User: How can a helical binder grip a site that mixes charged side chains, exposed loop backbone and small nonpolar patches? The target is an N-acetylmuramoyl-L-alanine amidase from Pseudomonadota.

Target: MFRIDEDGMVRSALIEARRYTSLERGDMPVVNGIVVHQTGGSTAQSTFNSYANSTVGAHFLIDKDGAIYQTASLYKRANHVGLLRSRCLERHNCQPAELKRLQAATLRQRSTMEHGKAFPDRFPSNRDSIGVELVGEYNRNPEFGTVRGADEYLYVPVTDEQNAALRWLVGELRRLLSVAAEEVYRHPQVSYKTPTEAATASW

Starting binder: MSPSEAELKARKDPIITALLGILMVLDKKLMRVKKKHNQALKNGDSQAKVDALQDMINVVELLQEATNDMIDDVLDL

Model: It has to match both chemistry and shape, here with two helices in 77 residues. All structures and binding effects that follow are computed, and none has been tested experimentally. Each mutant is compared with the parent sequence, meaning the best design so far.

User: Would a mutant with aspartate in place of Asn68 beat the starting binder?

Model: Probably not; it is predicted to fall far short. Binder Asn68, on the second helix, rests against target Asn79. The mutant has no reliable modelled pose, so a cost for putting charge there is only an inference.

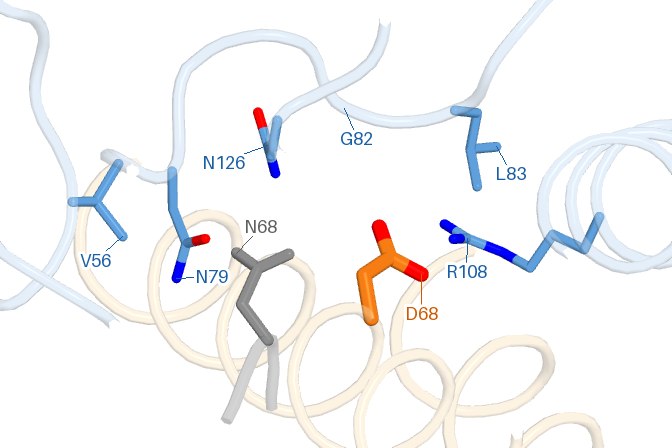
Aspartate (orange) in place of Asn68 (gray), with target residues including Asn79 and Asn126 in blue. Each close-up shows one of several predicted models, with close polar atoms joined by dashes; the text follows the consensus of the predictions, so the two can differ.

User: How does binding shift with glycine in place of Glu61?

Model: Predicted binding shifts sharply upward, and this becomes the parent sequence. Glu61 hydrogen-bonds to target Ser50, whereas glycine just grazes the target loop from Ser54 to Val56. Binder Gln54 switches its hydrogen bonding from target Ser50 to Ser46, and binder Leu62 now meets target Ser54. Removing the side chain probably lets the second helix settle closer.

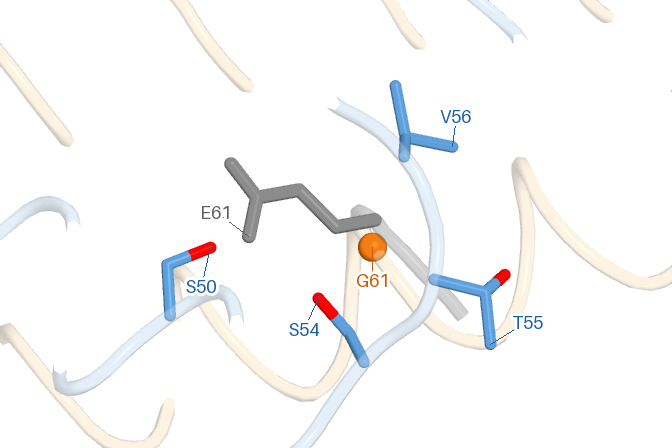
Glycine in place of Glu61, beside target Ser50, Ser54, Thr55 and Val56.

User: With isoleucine in place of Asn38 and glutamate in place of Asp69, is binding tighter or looser?

Model: Much looser, by prediction. Asn38 hydrogen-bonds to target Asn139 and the backbone of Gly40, Ser42 and Tyr138, while Asp69 forms a salt bridge with target Arg25. No dependable pose emerges. Isoleucine's side chain cannot hydrogen-bond, but either mutation could be responsible.

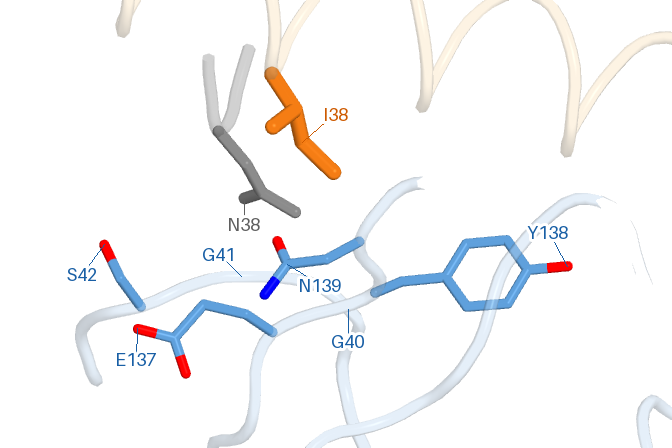
Isoleucine in place of Asn38, near target Gly40, Ser42, Tyr138 and Asn139.

User: Would phenylalanine in place of Asp76 improve the binder?

Model: No, it is a large predicted setback. Asp76, near the end of the second helix, pairs with target Arg127. The mutant's placement is uncertain, but an uncharged ring cannot keep that salt bridge, which may explain the loss.

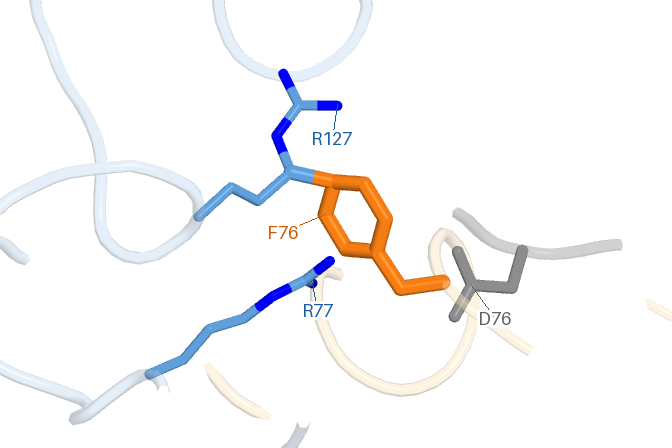
Phenylalanine in place of Asp76, with target Arg77 and Arg127.

User: Suppose lysine goes in place of Gly61. Is that an upgrade?

Model: No, a steep computed downgrade, with no convincing pose. Glycine lies close to the target loop around Ser54. Both glutamate and lysine do much worse here despite opposite charges, suggesting that space is the constraint.

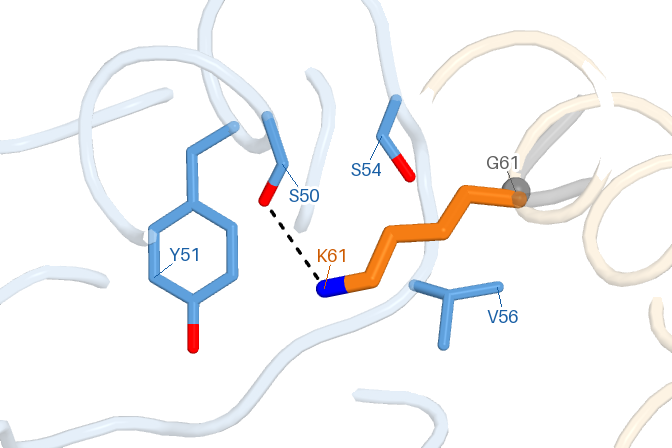
Lysine in place of Gly61, near target Ser50, Tyr51, Ser54 and Val56.

User: Is arginine in place of Ala6, with asparagine in place of Leu20, favourable?

Model: No, it is predicted to be highly unfavourable. On the first helix, Ala6 makes no lasting contact, but Leu20 nestles among target Leu83, Ser111, Thr112 and His115. Losing that nonpolar packing is the likelier cause, though the mutations come together and the mutant's pose is unresolved.

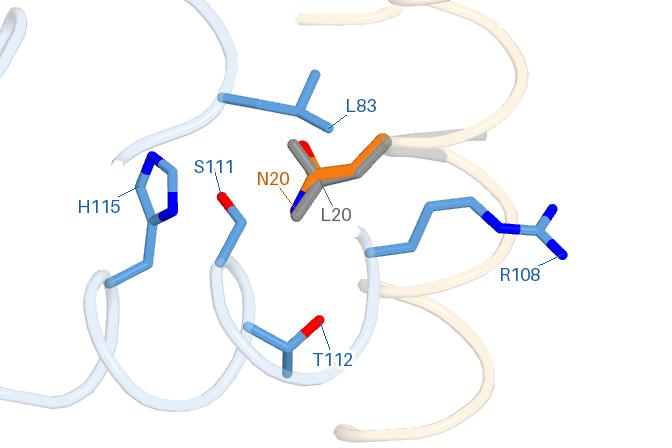
Asparagine in place of Leu20, overlaid on the earlier pose near target Leu83, Thr112 and His115.

User: Would leucine in place of Lys34, plus glutamate in place of Lys35, beat the parent sequence?

Model: Probably not; its expected binding is far weaker. Lys34 hydrogen-bonds to the backbone of target Thr39, and Lys35 lies against target Tyr138 and Tyr153. Leucine lacks the donor amine, and glutamate may suit those rings poorly. The mutant has no trustworthy pose, and the two effects cannot be separated.

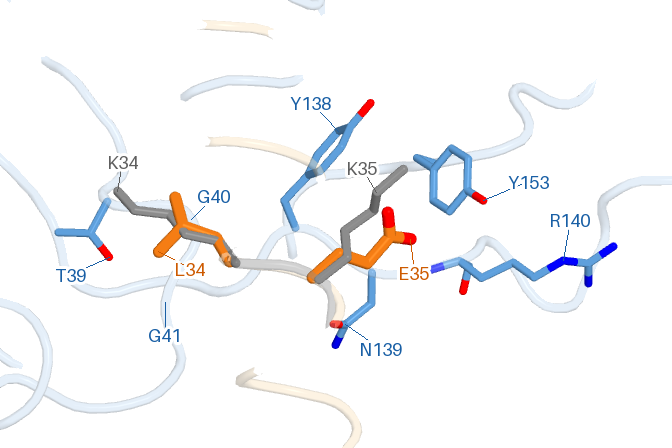
Leucine in place of Lys34 and glutamate in place of Lys35, overlaid on the earlier pose near target Thr39, Tyr138 and Tyr153.

User: Does binding shift at all with glutamate in place of Asp72?

Model: It shifts far downward in the prediction. Asp72 forms a salt bridge with target Arg127, and the mutant cannot be placed confidently. Glutamate keeps the charge but adds a methylene, so reach and geometry seem to matter.

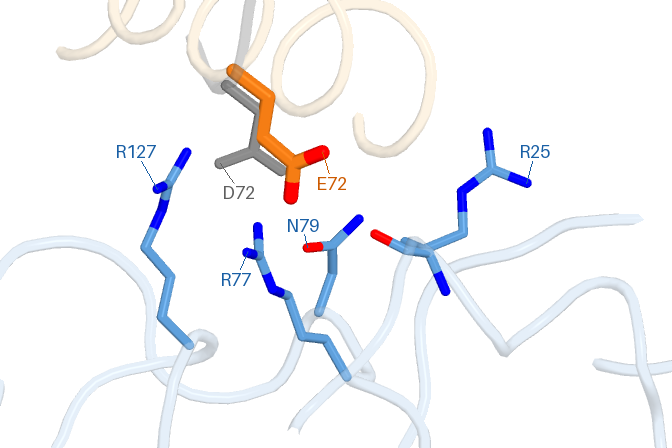
Glutamate in place of Asp72, overlaid on the earlier pose near target Arg25, Arg77 and Arg127.

User: Does serine in place of Leu75 tighten or loosen binding?

Model: It is expected to loosen it greatly. Leu75 leans on target His115 and Arg127. Small, polar serine probably cannot cover that surface, although there is no firm pose to show it.

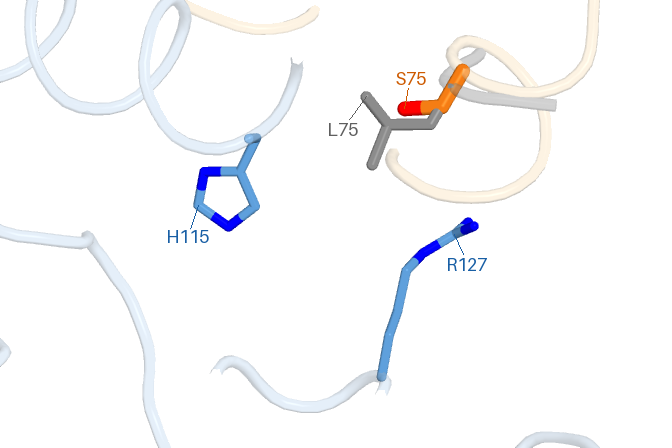
Serine in place of Leu75, overlaid on the earlier pose beside target His115 and Arg127.

User: Would histidine in place of Asn38 be an improvement?

Model: No, a major computed setback, leaving the pose uncertain. Histidine can hydrogen-bond, but its ring probably cannot reproduce the compact amide's fit to the target backbone at Gly40 and Ser42. This single mutation shows that position 38 matters to the prediction by itself.

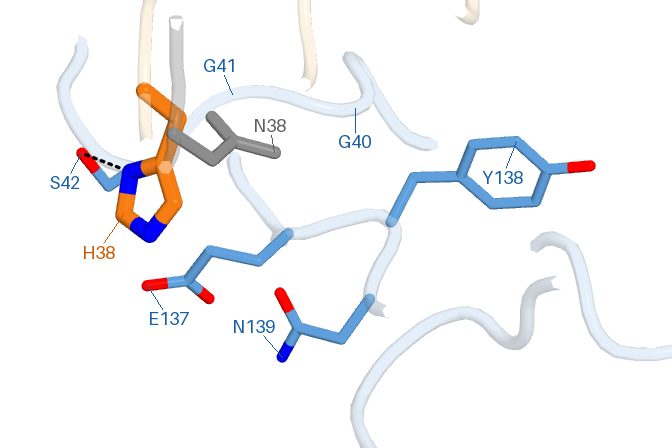
Histidine in place of Asn38, near target Gly40, Ser42, Tyr138 and Asn139.

User: Suppose tyrosine goes in place of Lys35. Is that an upgrade?

Model: Yes, a predicted upgrade, and it is carried forward. Tyrosine keeps lysine's contacts with target Tyr138 and Tyr153 and adds Asn139 and Arg140, plausibly because its ring offers a broader surface. Nearby, binder Met31 gains a backbone hydrogen bond to target Tyr138 and contact with Tyr153, while binder Arg32 gains a salt bridge with target Glu152.

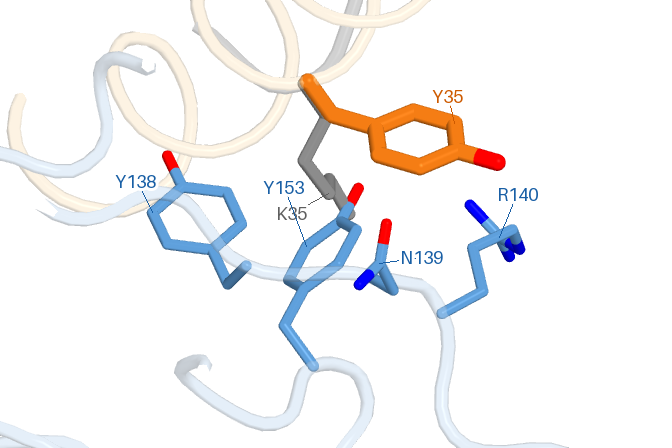
Tyrosine in place of Lys35, with target Tyr138, Asn139, Arg140 and Tyr153.

User: Would valine in place of Arg32, together with glycine in place of Glu65, beat that parent sequence?

Model: Most likely, yes; modelled binding improves, and both mutations stay. Arg32 and Glu65 give up salt bridges with target Glu152 and Arg25, respectively. Valine only brushes target Tyr138 and Tyr153, and glycine skims target Thr55, Val56 and Asn79. However, binder Gln54 gains packing against target Ser46, and binder Asn58 gains a hydrogen bond to target Asn49 and contact with Ser50. The second helix may seat better, but neither mutation can be credited alone.

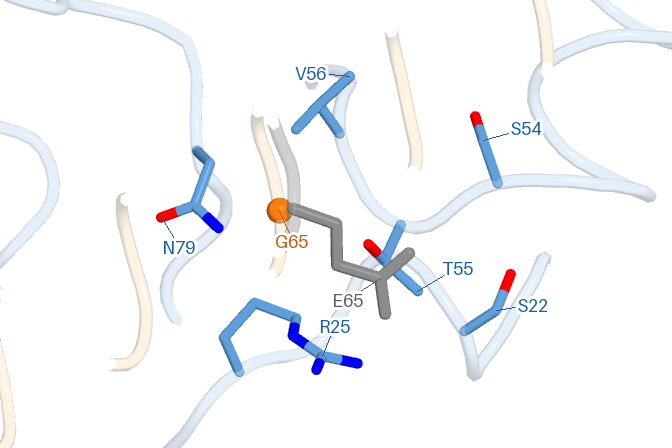
Glycine in place of Glu65, near target Arg25, Thr55, Val56 and Asn79.

User: How does binding shift with arginine in place of Leu62?

Model: Predicted binding hardly moves, so leucine stays. Both side chains touch target Ser54, and arginine adds a hydrogen bond to the backbone of target Asn53. The cost of shedding water and ordering a flexible side chain may cancel that gain.

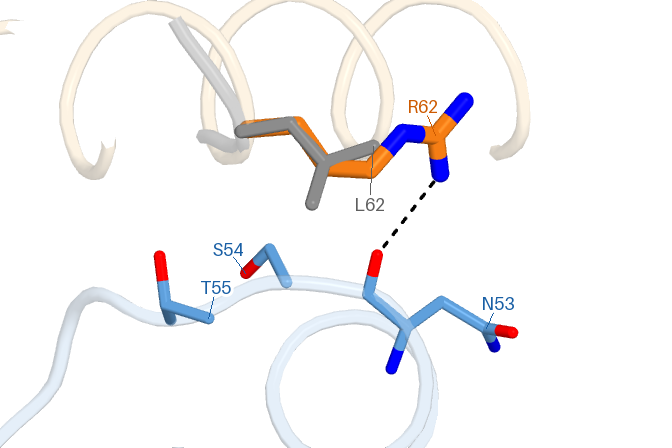
Arginine in place of Leu62, beside target Asn53, Ser54 and Thr55.

User: Is binding tighter or looser with glutamine in place of Gly21?

Model: Neither; it is computed to be about equal, and the parent sequence stands. Glycine scarcely reaches target Arg108, while glutamine lies against it and forms a hydrogen bond. The contacts do not explain why this brings no benefit.

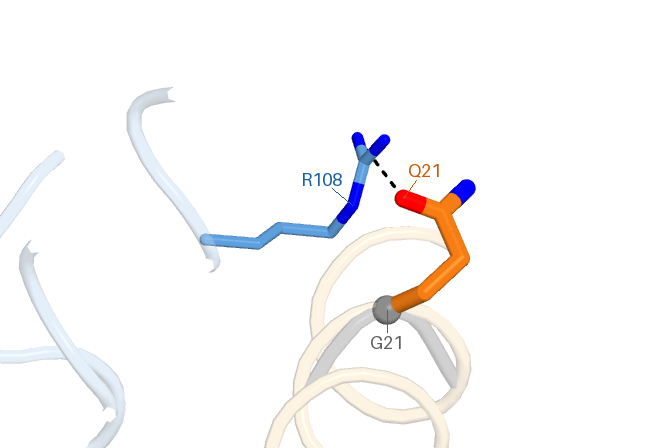
Glutamine in place of Gly21, beside target Arg108.

User: Would phenylalanine in place of Leu20 and glutamate in place of Leu30 improve the binder?

Model: No, the predicted move is lateral, and neither is kept. Phenylalanine retains leucine's target neighbours and adds Arg108, while position 30 has only glancing contact with target Tyr138 either way. Position 20 appears to accept a larger nonpolar group, though the mutations could offset each other.

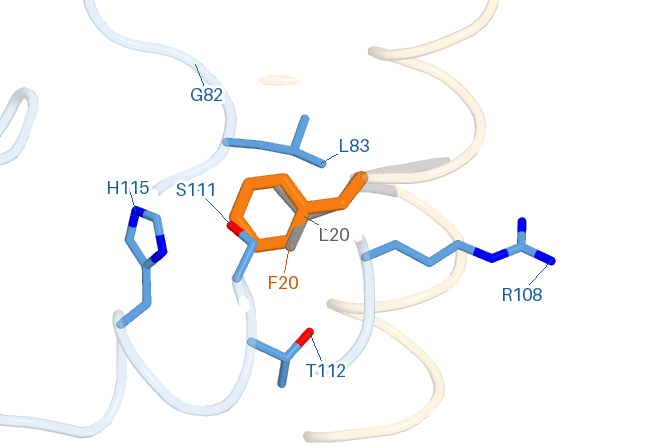
Phenylalanine in place of Leu20, among target Leu83, Arg108, Ser111, Thr112 and His115.

User: Which design is best overall?

Model: The mutant carrying Val32, Tyr35, Gly61 and Gly65 is predicted to bind far better than the start, with a confidently modelled interface.

Its sequence: MSPSEAELKARKDPIITALLGILMVLDKKLMVVKYKHNQALKNGDSQAKVDALQDMINVVGLLQGATNDMIDDVLDL

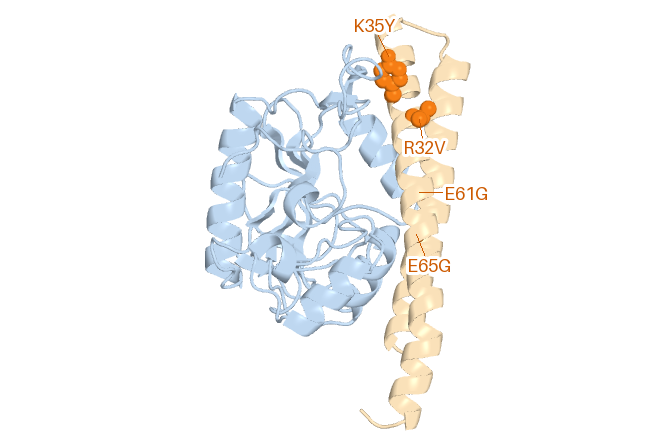
The final complex, with the target pale blue, the binder pale orange and side chains that differ from the start as orange spheres.

User: What does this target want from a binder?

Model: On the binder's first helix, the predictions favour a sizeable nonpolar residue at 20 against target Leu83, tyrosine at 35 against target Arg140 and Tyr153, and asparagine at 38 for hydrogen bonds to loop backbone. Lys34 also bonds to target backbone, though its contribution is not isolated.

On the second helix, they favour glycine at 61, and glycine at 65 when paired with Val32 on the first. They also favour neutral Asn68, Leu75 against target His115, and aspartates at 72 and 76 facing target Arg127.

They argue against long side chains at 61, negative charge at 68, a ring at 38, extra length at 72, a small polar residue at 75 and an uncharged ring at 76. Added hydrogen bonds from positions 21 and 62 bring no predicted gain.